The surface that this antibody Fv covered on its target, an OsmC family protein from a Candidatus Bathyarchaeota archaeon, was mostly a face of beta strands, where small hydrophobic side chains lay among charged ones. Every structure and binding outcome described here was predicted by computer, and none was measured.

Target sequence: MSVVVTRLEGMKFKAEADGLEVVSGRVREDAPLEGMTPGRLLTASLGLCTAMTIAGYCEKRGVRADGLKVVVAAKTDKAVGRAVAFDVEINMGRPLTEEERKVVLEAAQSCYVGKTLLGSPSITHRLVENS

Starting Fv: VH: DVQLQESGPSLVKPSQTLSLTCSVTGDSISSGLWSWIRKFPGNRLEYMGYVLGTGLTSYNPSLKSRISITRDTSKNQYYLDLNSVTTEDTATYYCANDQTGYWGQGTLVTVSA VL: DIVLTQSPATLSVTPGNSVSLSCRASQSVDIALHWYQQKSHESPRLLIKFADLLRSGIPSRFSGSGSGTDFTLSINSVETEDFGMYFCQQDYSQISTFGGGTKLEIK

Co-folded model of the target and the binder:
């Protein structure tokens, strides 16, 4: 899966894939944000992946998930310049049985984005110059 | 169930190093955020710092270079060392995981000659 | 440092009545504000996380609200077991801070 990112204006960018798009940033430092920043989008990606995985597991196991809400916070360390921990809070909107709790937690731990962040994937940069 | 338990001396002399151990059961400390928090007489809480499961640390600037937090994942324990203590360091010391909201029972450490 | 100011310092209430406790931050902490209860000789107990998310096992008479700088913990129909100290905590900054506490006591 791939995404193309292009600059719109200032620090406002667009990411596109399969006819869908996300706007990120702002035109100037003192202007209001017109889309979530890259760090906020990373946090949102984890939350969405967690919520969607829970909904899918719950449907297959017959667990009601109507009240599903996921809150994700990133703990940032200024010295290393990155998020160093994510805090994921899952609320089902009702009391759960022990069996239901196990289904929800299993699902949360299985999400693609969470596993990707924990898996330490490699990142390679290549500069391509037109000629 | 995750449980945290502090252990160490209850009395430390001024200028010495206060050393405490937090033993964790029911979860691995190889991931997550593991903290030390103290409560002074008069109910004031102070966040002292944390160590991540990876070993990365962050400390309250008010403690400057007096504090060190370390961990041993093979023993599932993490530690507090506070150097050059004074009577102002008398407090109840807690280990805690902020992400889960679980705290140890707390241990009172008195700094007295 | 982000300073959390809790008010009132002491709140006397007759069981059955409802109360609200205030926590105000010196700068925005977004929703990264949590509420703890501490009874005598006990460890702090997390009641509410992220301003309004009630923890499992906490009675529904507890609720939280707010974002940014102004936060409220509400207890509907206080029970005798609710008396004790209440602290707010922010973890928006790299090093967390706590409020000075509100003592909830019997009138």
């Amino acid at each position: 899966m791939s995404v193309v990112v292009t600059r719109l204006e200032g620090m406002k960018f667009k990411a596109e894939a399969d006819g869908l798009e996300v706007v990120s940033g702002r035109v100037r430092e003192d202007a209001p944000l017109e889309g979530m920043t890259p760090g906020r989008l990373l946090t949102a990606s984890l939350g969405l992946c967690t919520a969607m995985t829970i909904a899918g597991y719950c449907e297959k196991r017959g667990v009601r998930a109507d009240g599903l809400k996921v809150v994700v916070a990133a703990k940032t360390d200024k010295a290393v310049g990155r998020a160093v921990a994510f805090d994921v809070e899952i609320n089902m909107g009702r009391p759960l049985t022990e069996e239901e709790r196990k289904v929800v937690l299993e699902a949360a731990q299985s999400c693609y984005v969470g596993k990707t962040l924990l898996g330490s994937p490699s990142i390679t940069h290549r500069l391509v110059e037109n000629s | 169930d995750v449980q945290l338990q502090e252990s160490g001396p209850s009395l430390v002399k001024p200028s010495q190093t206060l050393s405490l151990t937090c033993s964790v059961t029911g979860d691995s400390i190889s991931s997550g955020l593991w903290s030390w928090i103290r409560k002074f007489p008069g109910n004031r809480l102070e966040y002292m710092g944390y160590v991540l499961g990876t070993g990365l640390t962050s400390y309250n600037p008010s403690l400057k270079s007096r504090i060190s937090i370390t961990r041993d994942t093979s023993k599932n324990q993490y530690y507090l060392d506070l150097n050059s203590v004074t009577t102002e360091d008398t407090a109840t010391y807690y280990c805690a995981n902020d992400q889960t909201g679980y705290w140890g029972q707390g241990t009172l450490v008195t700094v007295s000659a | 440092d982000i300073v959390l100011t809790q008010s009132p310092a002491t709140l006397s209430v007759t069981p059955g009545n409802s109360v609200s406790l205030s926590c105000r931050a010196s700068q925005s902490v977004d929703i990264a504000l949590h509420w703890y209860q501490q009874k005598s000789h006990e460890s702090p107990r997390l009641l509410i996380k992220f301003a309004d998310l009630l923890r499992s096992g906490i009675p529904s008479r507890f609720s939280g609200s707010g974002s940014g700088t102004d936060f409220t913990l509400s207890i509907n129909s206080v029970e005798t077991e609710d008396f004790g100290m209440y602290f707010c905590q922010q973890d928006y900054s790299q090093i967390s801070t706590f409020g000075g506490g509100t003592k909830l006591e019997i009138k």

Binder residues carry H: or L: for the heavy or light chain, target residues have no prefix, and numbering is sequential along each chain. Each candidate was made from, and compared with, the parent sequence, meaning the best design up to that point.

The first candidate combined H:L56I, H:Q99G and L:Q94S, and its predicted interaction with the target was strongly disfavoured. In the parent sequence, H:Leu56 lay against Val80 and Val84, while H:Gln99 hydrogen-bonded to the Phe86 backbone. L:Gln94, in CDR-L3, bonded to Lys75, Asp77 and the Lys78 backbone. The candidate could not be placed reliably on the target, perhaps because two long polar side chains had been cut back at once.

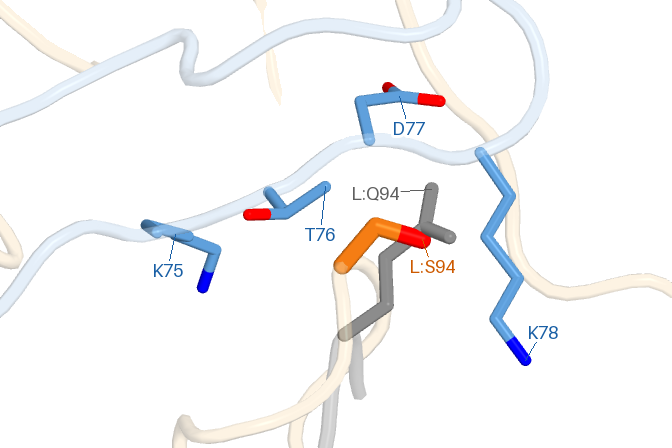
L:Q94S is shown near Lys75, Asp77 and Lys78, with the old side chain gray, the new one orange and target residues blue. In every panel, a dashed line is a polar contact in that particular model; the text follows the consensus of the predictions, so the two can differ.

What L:D30E with L:Q94N did to predicted binding was improve it. L:Asp30, in CDR-L1, had only grazed the helix residue Arg40, whereas glutamate, one carbon longer, formed a salt bridge with it. L:Asn94 kept the backbone hydrogen bond to Lys75 and still rested on Asp77, but gave up its bonds to Asp77 and Lys78. H:Ser58 picked up a hydrogen bond to Asp77, and H:Leu56 left Val80. The salt bridge was a plausible source of the gain, though neither swap was tried alone. This candidate became the parent sequence.

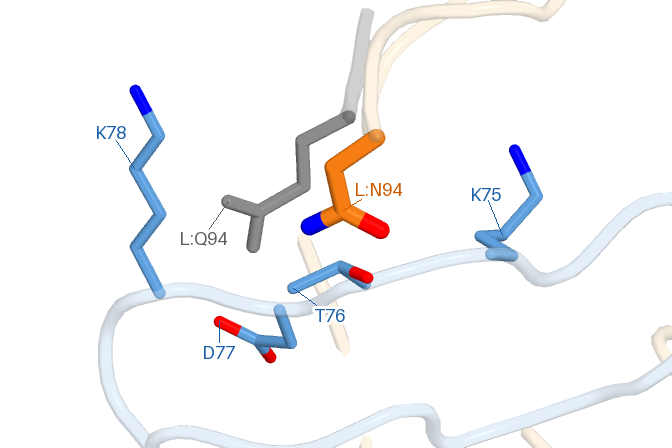
L:Q94N is shown beside Lys75, Thr76, Asp77 and Lys78.

The pairing of L:L53F and L:S93D appeared neutral in the predictions. In CDR-L2, phenylalanine covered Lys69, Val71 and Glu89 as leucine had, and extended to Asn91. L:Asp93 hardly met Lys75, losing the backbone hydrogen bond made by serine. A gain may have offset a loss, or neither may have mattered much. The parent sequence stayed.

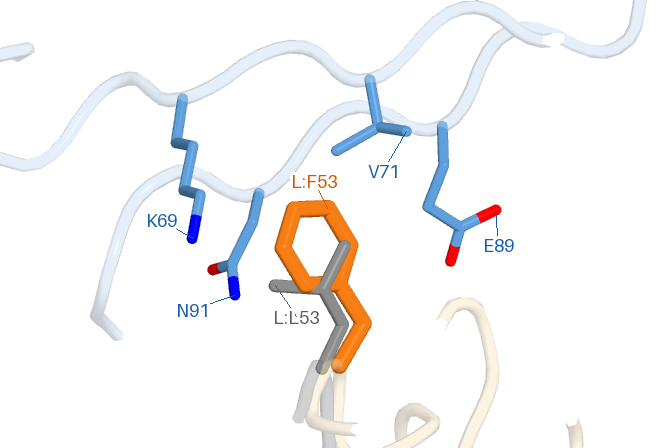
L:L53F is shown with Lys69, Val71, Glu89 and Asn91.

Under H:S58D, L:S93H and L:N94K, the modelled interaction was heavily disfavoured. The original residues had held Asp77 and Lys75 through hydrogen bonds, and no trustworthy complex emerged without them. Aspartate at H:58 would have faced Asp77, and lysine at L:94 would have neighboured Lys75, so charge repulsion was one possible explanation.

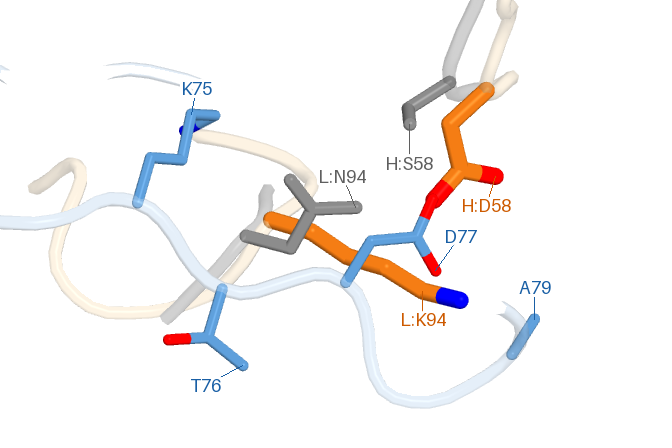
L:N94K and H:S58D are shown around Lys75, Thr76 and Asp77.

The effect of H:L33S with L:N94F was to reduce predicted binding sharply. Both positions had engaged Lys75, H:Leu33 by packing from CDR-H1 and L:Asn94 through a backbone hydrogen bond. The new binding geometry was uncertain. Serine offers little to a lysine's hydrocarbon stem, and a phenyl ring may have suited the polar surroundings of Asp77 poorly.

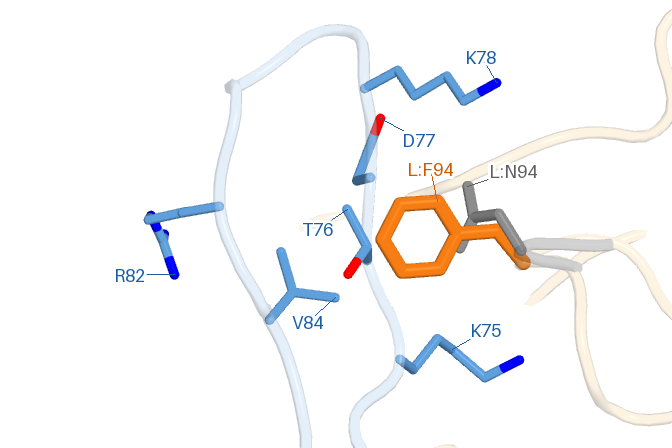
L:N94F, laid onto the earlier design's pose, is shown near Lys75, Asp77 and Lys78.

A candidate carrying L:L53Y, L:R55Y and L:N94H appeared to compromise computed binding severely. It yielded no dependable placement, so only the old contacts could be read. L:Arg55 had formed a salt bridge with Glu89, which neutral tyrosine could not reproduce, and the Lys75 partner at L:94 had changed too. Since L:53 had already accommodated phenylalanine, a ring there seemed a less likely cause.

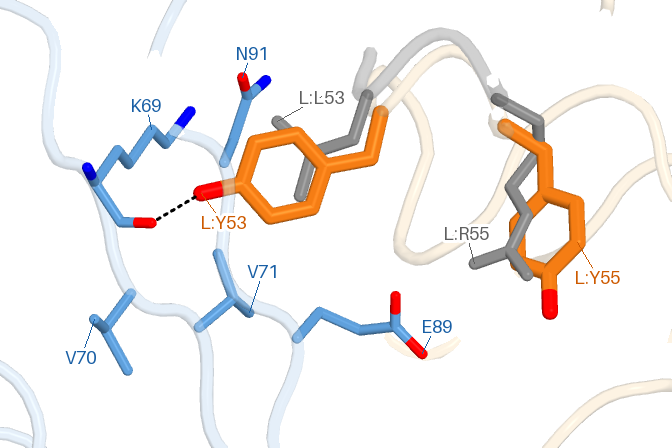
L:L53Y and L:R55Y are shown with Lys69, Val71 and Glu89.

With H:S58T and L:F50T, interaction was predicted to be strongly disfavoured. L:Phe50, in CDR-L2, had spread across Val71, Ala73, Asp87 and Glu89, and H:Ser58 had bonded to Asp77. The model found no convincing complex. Threonine retained the hydroxyl at H:58 but was much too small to replace a ring, making lost packing at L:50 the likelier explanation.

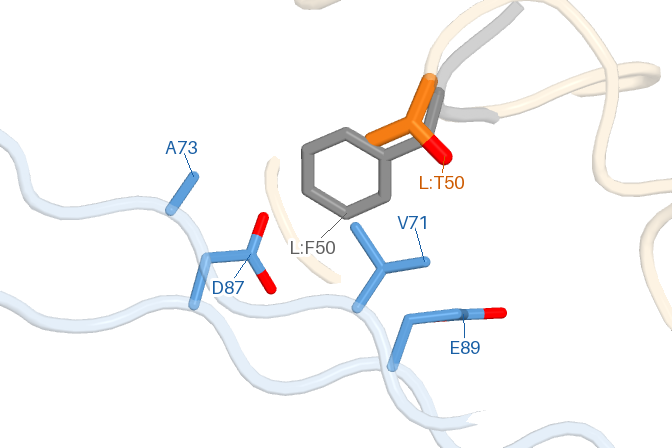
L:F50T, laid onto the earlier design's pose, is shown with Val71, Ala73, Asp87 and Glu89.

What H:L33T and H:Y50R did to expected binding was lower it greatly. H:Leu33 and the CDR-H2 residue H:Tyr50 had both pressed against Lys75, and the candidate's position on the target was left unresolved. Shrinking one partner while making the other positive probably made a poor environment for that lysine.

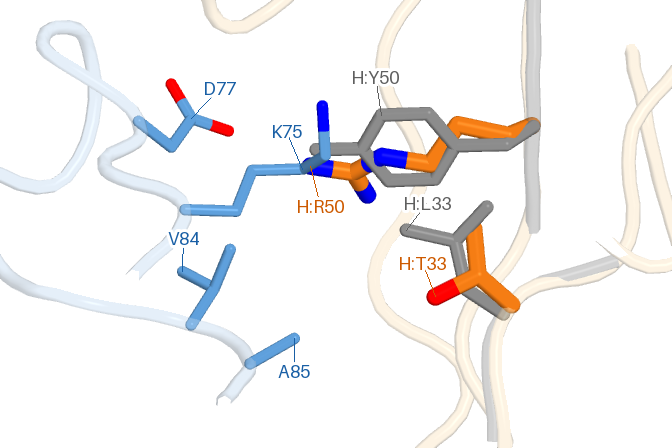
H:Y50R and H:L33T are shown near Lys75, Asp77, Val84 and Ala85.

In the predictions, H:L52I with H:D98S appeared to boost binding. Isoleucine in CDR-H2 sat on Val84 just as leucine had, and H:98, in CDR-H3, made no lasting target contact before or after. Elsewhere, L:Asp91 gained a salt bridge to Lys75 and lost its close approach to the like-charged Asp87. Removing a negative charge may have helped near this partly acidic face, but the swapped residues' own contacts did not explain the gain. Both swaps were carried forward.

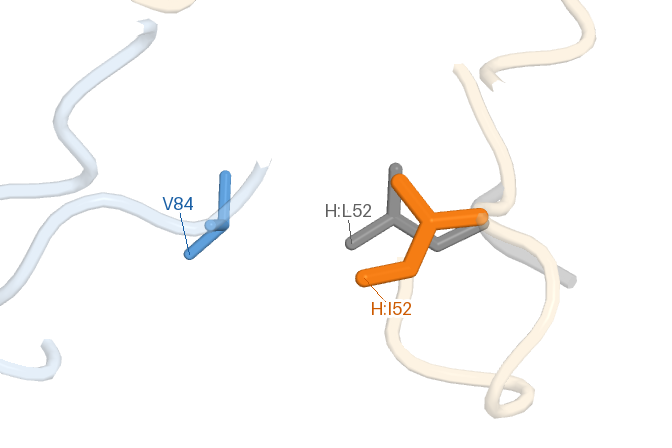
H:L52I is shown next to Val84.

Under H:S31R, H:T57S and L:A32V, the computed interaction was favoured. None of the three original residues had touched the target consistently. H:Arg31 now reached from CDR-H1 to the helix residue Leu118, and L:Val32 in CDR-L1 met Ala73, while H:Ser57 still made no steady contact. The added packing plausibly outweighed the return of L:Asp91 to the vicinity of Asp87. This became the new parent sequence.

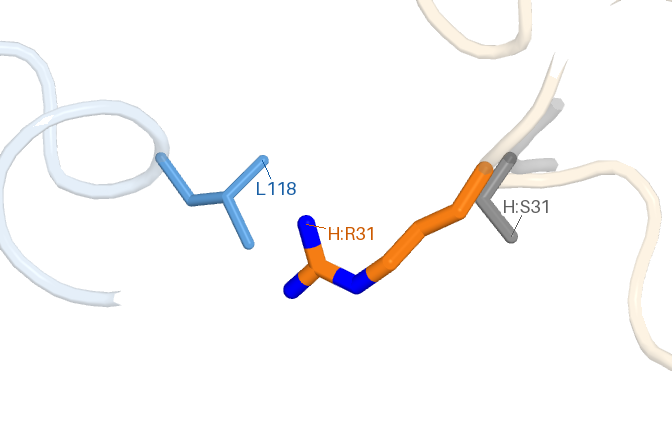
H:S31R is shown with Leu118.

Introducing H:I52P and L:F50Y reduced predicted binding by a wide margin. H:Ile52 had by now only brushed Val84, and proline made no steady contact. L:Tyr50 kept Val71, Ala73 and Glu89 and hydrogen-bonded to Asp87. Although H:Leu33 gained Ala85, three contacts disappeared: H:Arg31 with Leu118, H:Tyr50 with Val84, and L:Val32 with Ala73. Proline may have reshaped its loop, or the hydroxyl may have shifted the fit. The new hydrogen bond did not compensate.

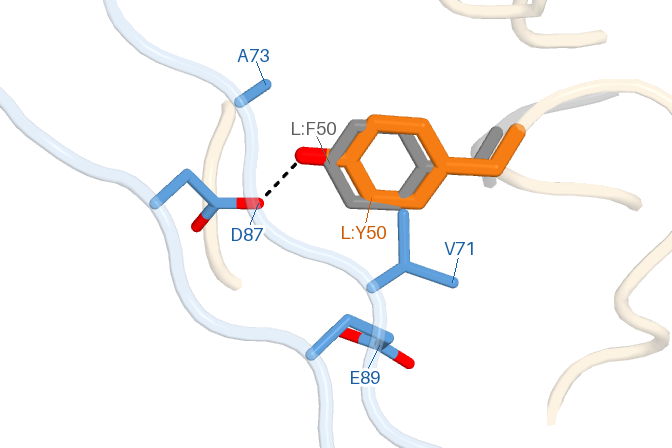
L:F50Y is shown with Val71, Ala73, Asp87 and Glu89.

H:R31V together with L:N94Q appeared to leave modelled binding about where it was. Valine did not reach Leu118, while the restored L:Gln94 recovered its hydrogen bonds to Asp77 and Lys78 and kept the one to Lys75. H:Leu33 also gained Ala85, and L:Asp91 a backbone hydrogen bond to Lys75. The Leu118 contact thus seemed dispensable, or at least replaceable. The parent sequence was retained.

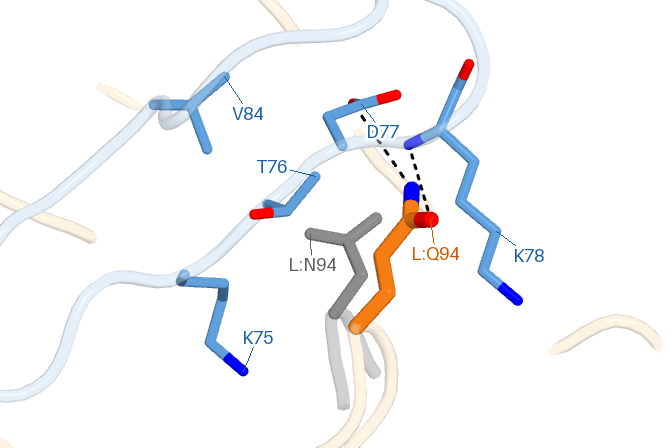
L:N94Q is shown beside Lys75, Thr76, Asp77 and Lys78.

For L:F50W, L:S56D and L:D91I, the predicted interaction was greatly disfavoured. Tryptophan kept the phenylalanine's partners and added Val88, but L:Val32 lost Ala73, L:Leu53 lost Val71 and H:Arg31 lost Leu118, suggesting that the larger ring displaced other contacts. L:Ile91 avoided the repulsion from Asp87 but traded the Lys75 salt bridge for a backbone hydrogen bond. L:56 had no persistent contact in either form.

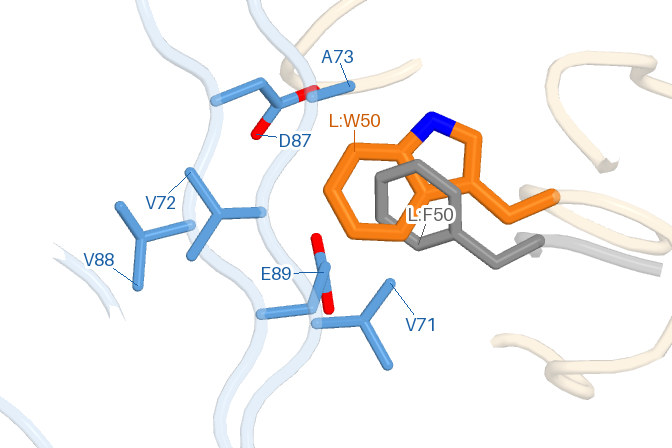
L:F50W is shown with Val71, Ala73, Asp87, Val88 and Glu89.

What H:L33W, H:Y50E and L:S93E did to computed binding was weaken it greatly. H:Trp33 extended from Lys75 to Ala85 and Asp87. H:Glu50 replaced tyrosine's packing on Lys75 and Val84 with a salt bridge to Lys75, and L:Glu93 exchanged the backbone bond to Lys75 for a salt bridge to Lys78. Meanwhile H:Gln99 lost its Phe86 hydrogen bond, H:Arg31 left Leu118 and L:Leu53 left Val71. New ion pairs apparently could not make up for the disturbed fit.

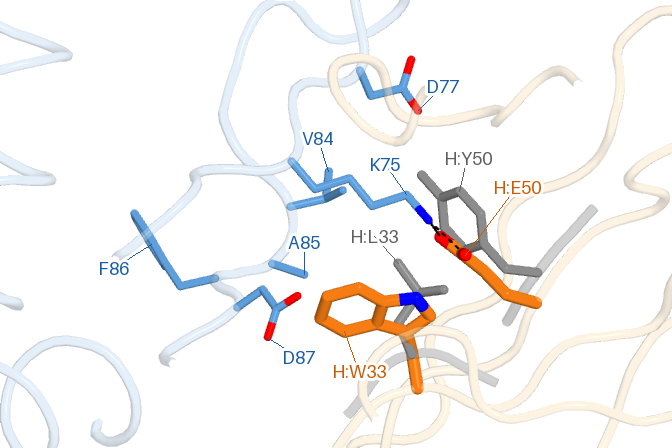
H:L33W and H:Y50E are shown around Lys75, Val84, Ala85 and Asp87.

The combination of H:R31K, L:E30D and L:D91L appeared to compromise predicted binding badly. H:Lys31 did not hold Leu118, L:Asp30 again fell short of bridging to Arg40, and L:Leu91 scarcely touched Lys75. L:Asp52 gained a salt bridge to Lys69, but H:Gln99 lost its bond to Phe86. Because losing Leu118 had been tolerated before, the broken salt bridges and hydrogen bond were the stronger suspects.

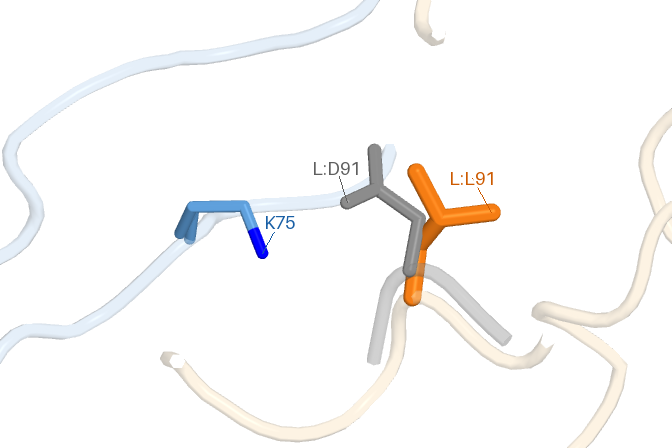
L:D91L is shown next to Lys75.

The best design overall was therefore the tenth candidate, which carried H:S31R, H:L52I, H:T57S, H:D98S, L:D30E, L:A32V and L:Q94N. It was predicted to bind far better than the starting Fv, with a confidently modelled interface.

Final Fv: VH: DVQLQESGPSLVKPSQTLSLTCSVTGDSISRGLWSWIRKFPGNRLEYMGYVIGTGLSSYNPSLKSRISITRDTSKNQYYLDLNSVTTEDTATYYCANSQTGYWGQGTLVTVSA VL: DIVLTQSPATLSVTPGNSVSLSCRASQSVEIVLHWYQQKSHESPRLLIKFADLLRSGIPSRFSGSGSGTDFTLSINSVETEDFGMYFCQQDYSNISTFGGGTKLEIK

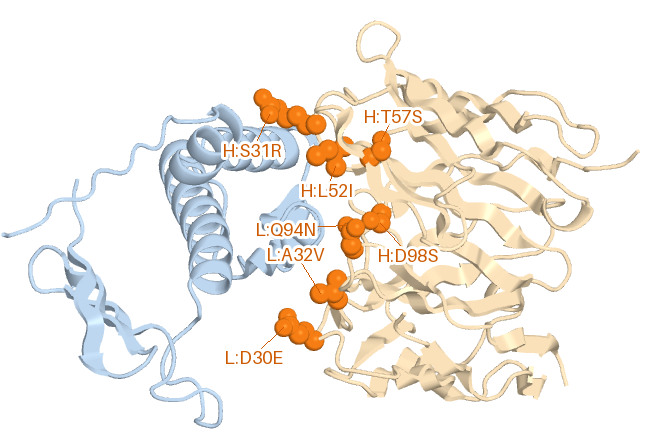
The final complex is shown with the target pale blue, the binder pale orange and side chains that differ from the start as orange spheres.

Since swaps always came in groups, the preferences at single positions remained inferences. The predictions favoured surrounding Lys75 with packing from H:Leu33 and H:Tyr50, backbone hydrogen bonds from L:Ser93 and an asparagine or glutamine at L:94, and a salt bridge from L:Asp91, despite its nearness to Asp87. Over Val71 and Ala73 they favoured phenylalanine at L:50, flanked by valine at L:32 and leucine or phenylalanine at L:53, with H:Leu56 covering Val84.

Among the other polar partners, the favoured design paired Asp87 and Glu89 with positive residues at L:49 and L:55, the Phe86 backbone with H:Gln99, and Arg40 with a glutamate at L:30, long enough to reach it. The predictions argued against candidates that resized L:Phe50 or H:Leu33, put a charge at H:50, made L:91 hydrophobic, or placed a ring or a lysine at L:94. On this surface they favoured modest additions that preserved the existing fit over new contacts gained at its expense.